User: The target is large ribosomal subunit protein uL22: MIKKSEMTKKAIAHGKYIRGSASKVRRVLDQIRGKSYRDALIMLEFMPYRSTDPITKVLRSAVANAEHNLGMEPSSLVISSASADNGPVMKRFRPRAQGRAFSIKKQTCHISISVESAPNQTNTEAQN

The starting nanobody is: QVQLQESGGGLVQAGGSLRLSCAASGSTSNIVSMGWYRQAPGKEREQVAGIYGRTRTKYADSVKGRFTISRDNDTVYLQMNSLKPEDTAVYYCAALAYNEYRPGMFEIYWGQGTQVTVSS

Predicted structure:
């Protein structure tokens, strides 16, 4: 007999073709994996990396999916998974002062973030 | 580890000014960013202003032109001008710092909060 309580409800969002390398993005994702939504937002706001903007967008999308589709409160959500994969490398040409163009390779990546409702793990704090 | 100590809150009439201060102590060389958040009753804590490194600042749209964040060494300030009743909230100082014991990780530190009340 399968118990319904064994299924964990979670919401996911993806960001595709984001400029940046997957390895650099993973360093930021490692900082937020396992954190509450609020703590992750604050950390992303304070980090000195401009590449955090697309990560913030994907995170907000996952939380919006959880709120709108599953009826979860954002204050109860934690980041259950966060990953990045390499995307296609895009070639860009940049003019030079000498009048010759050269190609620039622009890394892209794909970001996936899942959130789920966290059970209350600290009884004293939860009784408020 | 970092400790944050806030001061400067209080009651003020609409249109008035307050200046909040937050002094950091402890492992302050690990601090990379500081800022102010606020939380009104029944609302989520929201960013008010941040200062990143030495010079880059960011403000919530609701406070642009009225509030100014500044930093002098390990103390961060929030000058609040033209205060409105909707600015009433508990204001928290926050800092992002490198974790001394887990290289490559950051930690967020919070002050105790200071009440700002703006009356009509």

With residues numbered sequentially along each chain, rather than by an antibody scheme, how does it sit?

Model: It covers a largely hydrophobic patch of helix and loop. Binder residues S33, Y37, Y52, A94 and L96 surround the target's F46, while CDR3 lies across target I42, M43 and M47. The backbones of binder G104 and F106 hydrogen-bond to target Q31. All structures and binding outcomes here come from computation, not measurement.

User: In CDR3, L96 touches target M43, F46 and M47, and F106 touches target Q31, M43, M47 and Y49. What does L96E/F106Y do?

Model: Predicted affinity falls sharply, and no reliable pose emerges. Burying a charged glutamate among hydrophobic side chains is a likely cause, though this design doesn't separate the two mutations.

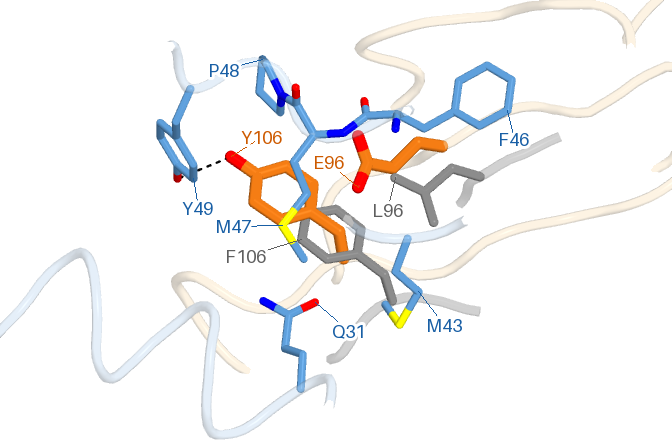
L96E/F106Y near target M43, F46, M47 and Y49, with old side chains gray, new ones orange and target residues blue. Throughout, dashed lines are the polar contacts of just the one model drawn; the text goes by what most predictions agree on, which may be fewer bonds.

User: S33 in CDR1 rests against target F46 and hydrogen-bonds to its backbone. How about S33M/F106K?

Model: Computed binding goes down, and the binder's placement is uncertain. Methionine lacks serine's hydroxyl and needs more room, while lysine brings charge toward the target's methionines. Either could be responsible.

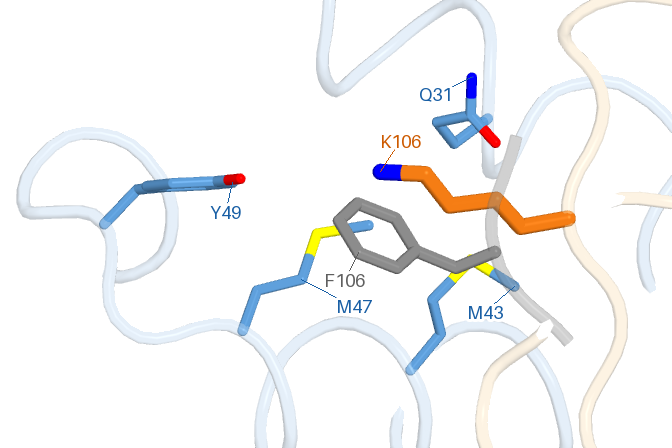
F106K beside target Q31, M43, M47 and Y49.

User: And A94P/I108V? In CDR3, A94 contacts target F46, and I108 contacts target I42 and M43.

Model: Predicted binding is about the same, so the parent stays. Both new residues keep those partners, suggesting that modest changes between nonpolar side chains are tolerated here.

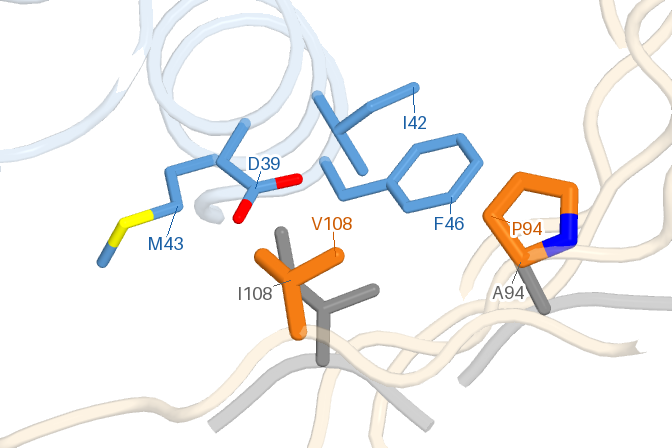
A94P/I108V with target I42, M43 and F46.

User: M34 in CDR1 only grazes target F46. What happens with M34F/F106Y?

Model: Predicted affinity hardly moves, and neither mutation is kept. Binder Y106 retains the contacts with target Q31, M43 and M47, and hydrogen-bonds to target Y49. Tyrosine seems acceptable here, which points to L96E as the trouble in L96E/F106Y.

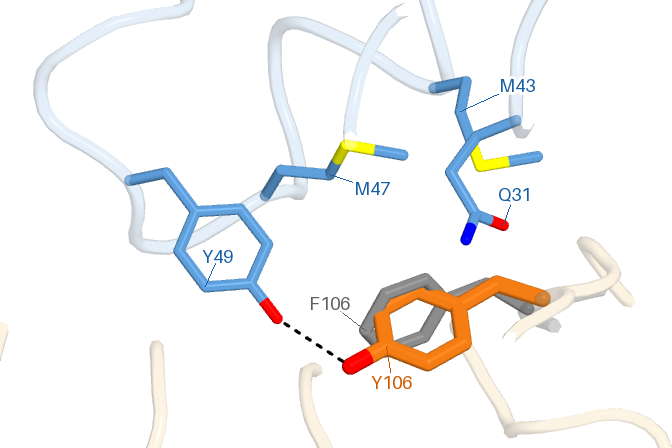
F106Y among target Q31, M43, M47 and Y49.

User: What about S33M/I108Y, changing the serine on target F46 and the isoleucine on target I42 and M43?

Model: The pair is predicted to diminish binding greatly, leaving no dependable model of the complex. Both side chains grow, so crowding is plausible at either site.

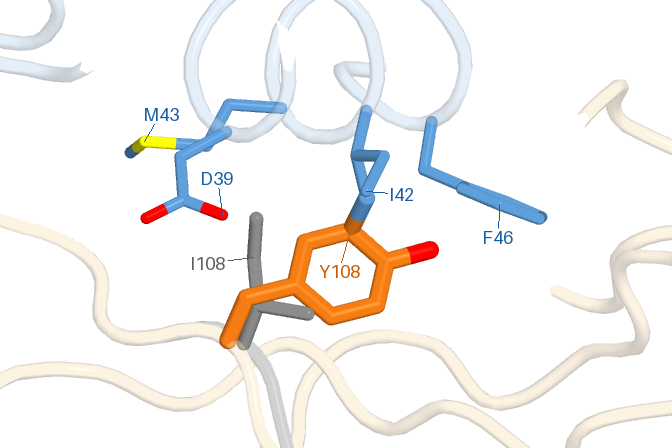
I108Y near target D39, I42, M43 and F46.

User: G35 in CDR1 has marginal contact with target F46. How does G35R/I108A fare?

Model: Predicted binding is much weaker, with no settled pose. Arginine may not fit where glycine sits, and alanine offers little surface to cover target I42 and M43.

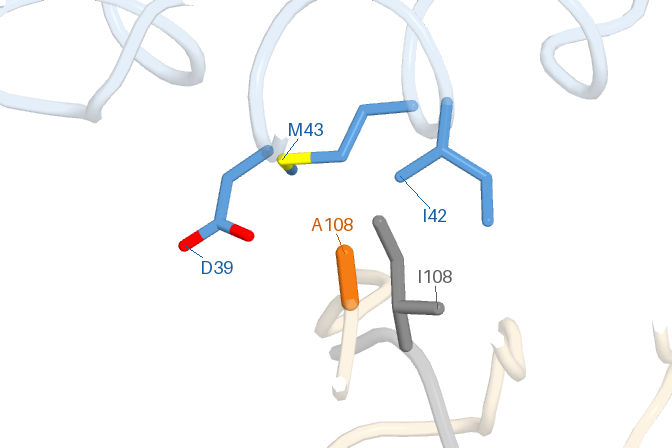
I108A beside target D39, I42 and M43.

User: L96F/G104A changes the leucine on target M43, F46 and M47, and the glycine bonded to target Q31. What follows?

Model: Predicted affinity falls, and the binder can't be placed reliably. Phenylalanine is still hydrophobic, so position 96 may be sensitive to shape, although G104A could contribute.

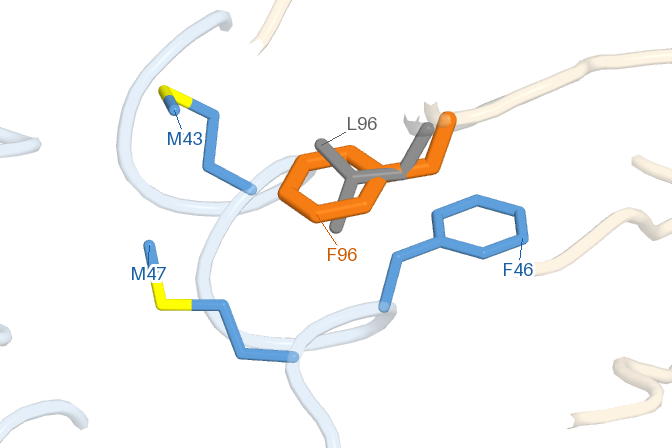
L96F with target M43, F46 and M47.

User: M34L/F106L replaces the methionine near target F46 and the ring against target Q31, M43, M47 and Y49. What is the result?

Model: Computed binding goes up, and this design becomes the parent. Binder L34 still only brushes target F46. Binder L106 keeps its backbone hydrogen bond and packing with target Q31 but loses the ring's other partners, and binder M105 stops packing against that glutamine. These contacts don't explain the gain, and neither mutation can be credited alone.

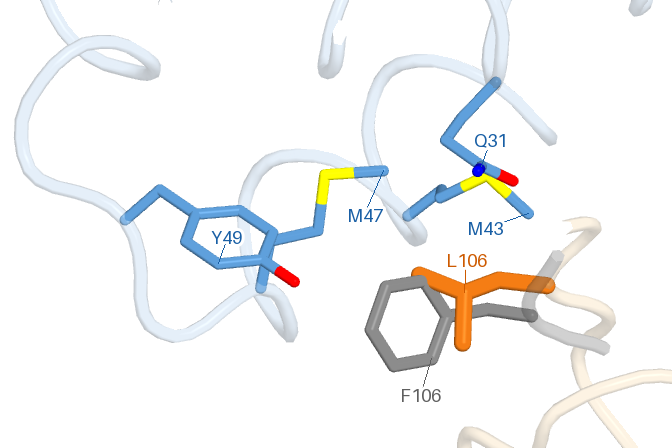
F106L near target Q31, M43, M47 and Y49.

User: In this parent, L34 and G35 both skim target F46. What does L34E/G35H do?

Model: Predicted binding is weaker. Binder E34 has no stable target contact, while H35 presses against target F46. The binder's I108 and W110 also gain that ring, and its R56 hydrogen-bonds to the backbone of target P48. However, binder S33 loses its packing on target F46, and binder Y37 and W110 lose target I42. Histidine may be shifting the fit, or glutamate may disturb the nanobody's core, where position 34 usually points.

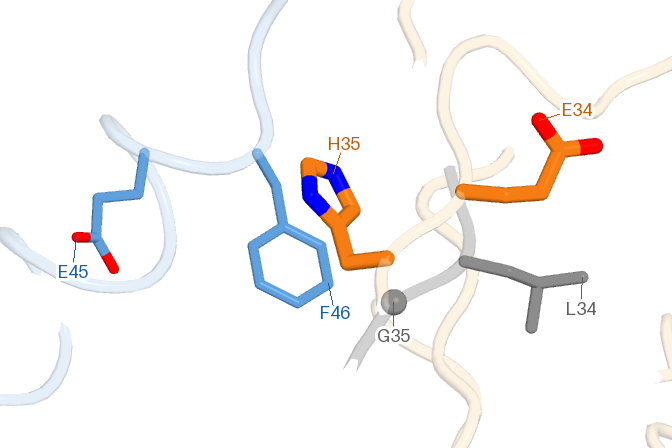
L34E/G35H beside target E45 and F46.

User: And S33Q/L34Y, where S33 still hydrogen-bonds to the backbone of target F46?

Model: Computed binding goes down. Binder Q33 keeps the serine's contacts and adds target P48, Y34 stays peripheral, and binder I108 reaches target F46. The contacts show no clear cause, though extra bulk in CDR1 might be hard to accommodate.

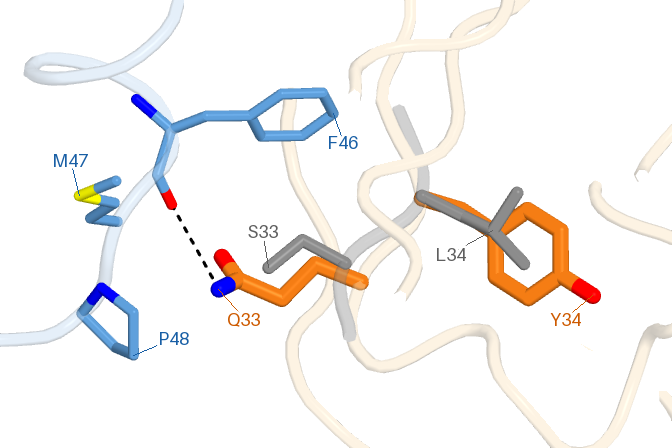
S33Q/L34Y with target F46, M47 and P48.

User: The parent's Y52, in CDR2, lies against target P48, and its G104 backbone bonds to target Q31. What about Y52F/G104T?

Model: Predicted affinity holds roughly level, so the parent is unchanged. Binder F52 contacts target E45, F46 and P48, and binder T104 keeps the backbone bond. Apparently neither the tyrosine hydroxyl nor the glycine is essential.

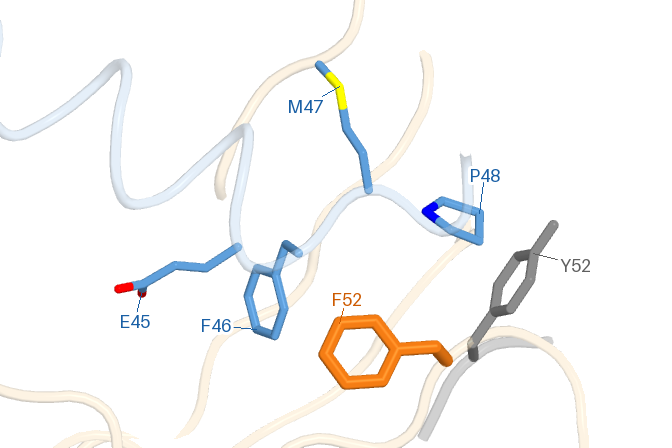
Y52F near target E45, F46, M47 and P48.

User: S33G/E107Q alters the serine bonded to target F46 and a CDR3 glutamate with no lasting target contact. Does it matter?

Model: Computed binding is essentially unchanged, and the pair isn't carried forward. Binder G33 and Q107 only graze target F46 and M43, respectively. Meanwhile, target F46 gains a backbone hydrogen bond from binder Y52 and packing from binder I108, which may compensate for the missing serine.

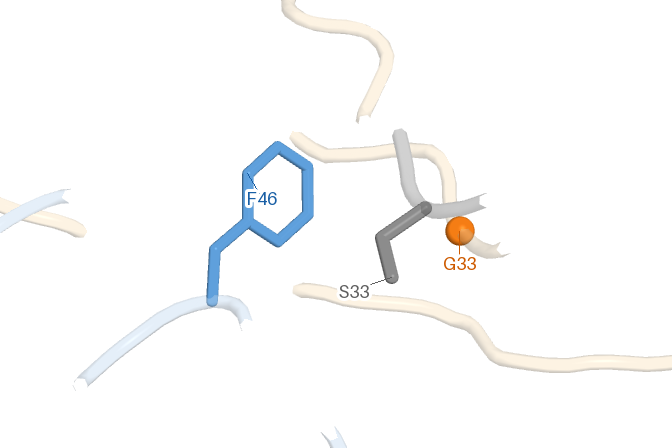
S33G beside target F46.

User: How does L96F/G104E do, with L96 still on target M43, F46 and M47, and G104 bonded to target Q31?

Model: Predicted affinity falls steeply, and there is no trustworthy pose. Both designs containing L96F lose ground, whereas position 104 accepts threonine, so an oversized ring is the likelier shared cause. Glutamate may add its own penalty.

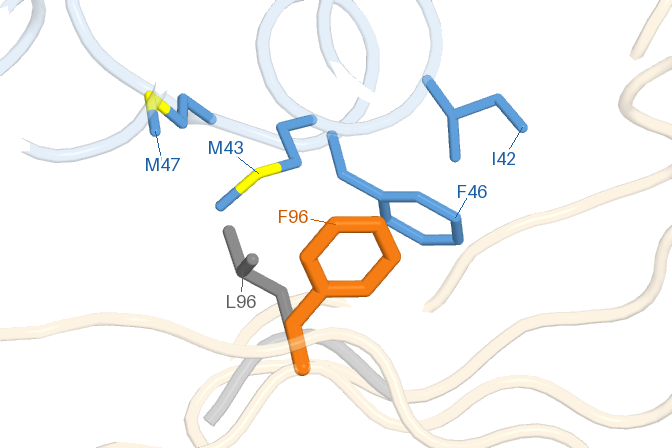
L96F among target I42, M43, F46 and M47.

User: In CDR3, A95 lightly touches target F46, and Y98 hydrogen-bonds to target Y49. What comes of A95V/Y98W?

Model: The pair is predicted to boost binding, making this the new parent. Binder V95 remains marginal to target F46, while binder W98 loses the hydrogen bond and just brushes target Q31 and Y49. Binder I108 gains packing on target F46, but that also appears in designs that don't improve. The mutations might help shape CDR3, though the contacts leave the reason open.

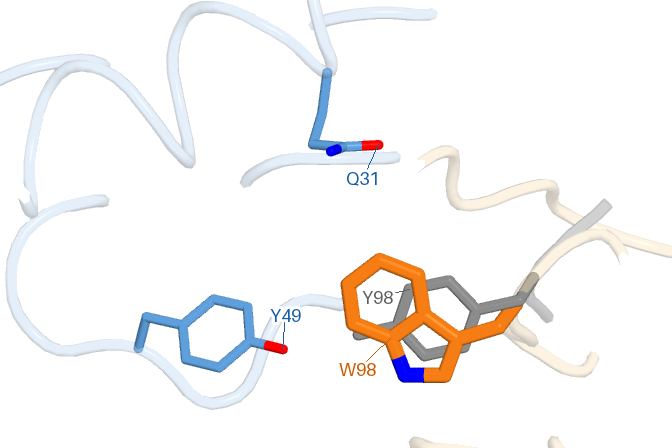
Y98W with target Q31 and Y49.

User: Binder Y52 now touches target F46 and P48 and bonds to the backbone of target E45, while binder S33 still holds target F46. What about S33L/Y52W?

Model: Predicted binding is far weaker, and the arrangement of the complex is uncertain. Enlarging two neighbors of target F46 probably crowds it, consistent with the other designs that enlarge binder position 33.

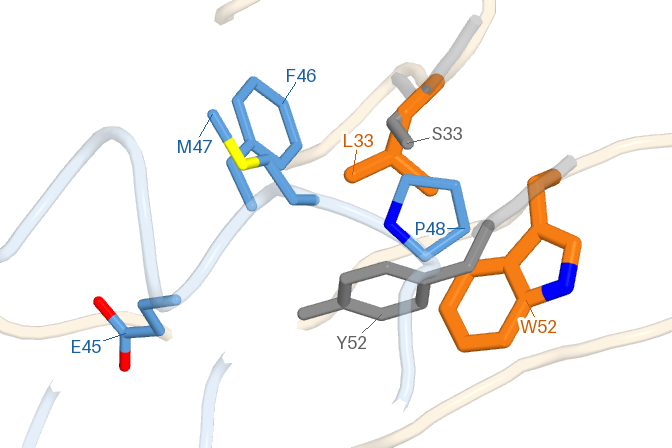
S33L/Y52W laid onto the parent's pose, near target E45, F46, M47 and P48.

User: G53 in CDR2 scarcely reaches target P48, and N99 in CDR3 has no consistent target contact. What does G53S/N99S do?

Model: Predicted affinity rises, and both mutations are kept. Neither serine makes a stable target contact, but binder M105 regains its packing against target Q31. Any explanation is indirect, perhaps a change in the loops' preferred shapes.

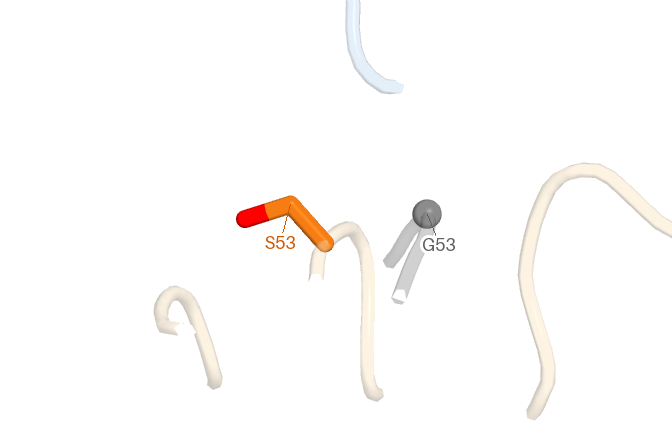
G53S, with no target residue close enough to be drawn.

User: Which design is best overall?

Model: The one carrying M34L/G53S/A95V/Y98W/N99S/F106L, whose predicted binding is far stronger than the starting design's. Its sequence is: QVQLQESGGGLVQAGGSLRLSCAASGSTSNIVSLGWYRQAPGKEREQVAGIYSRTRTKYADSVKGRFTISRDNDTVYLQMNSLKPEDTAVYYCAVLAWSEYRPGMLEIYWGQGTQVTVSS

Its confidently modelled interface still centers on target F46. Binder V32, Y52 and R56 cover target P48, and framework E44 forms a salt bridge with target R38. One possible strain is binder R102 lying near the similarly charged target K35.

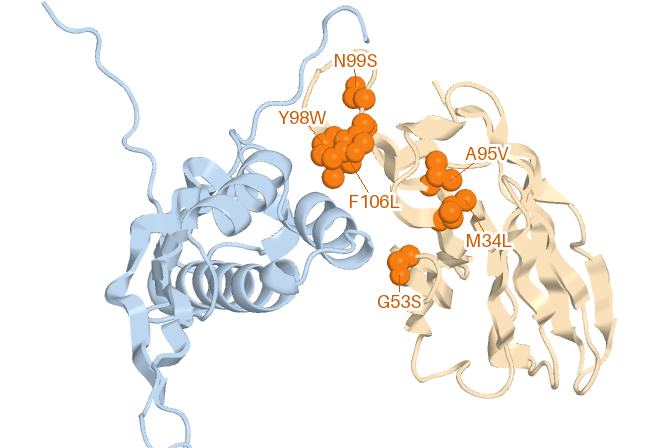
The whole final complex, with the target pale blue, the binder pale orange and side chains that differ from the start as orange spheres.

User: So what does this target want from a binder?

Model: The predictions favor a snug, uncharged surface over target I42, M43, F46 and M47. On the binder, that means leucine at 96, isoleucine or valine at 108, a compact residue at 94, and aromatic rings at 37 and 52. Position 33 suits serine or glycine, and 35 does best as glycine. Binder positions 104 and 106 hold target Q31 through their backbones and allow some variety: glycine or threonine at 104, and leucine, phenylalanine or tyrosine at 106.

The predictions disfavor designs with charge at binder positions 34, 35, 96, 104 or 106, or added bulk at 33, 35, 52, 96 or 108, though paired mutations leave individual blame uncertain. The predicted gains come from keeping the central contacts and making uncharged substitutions around them.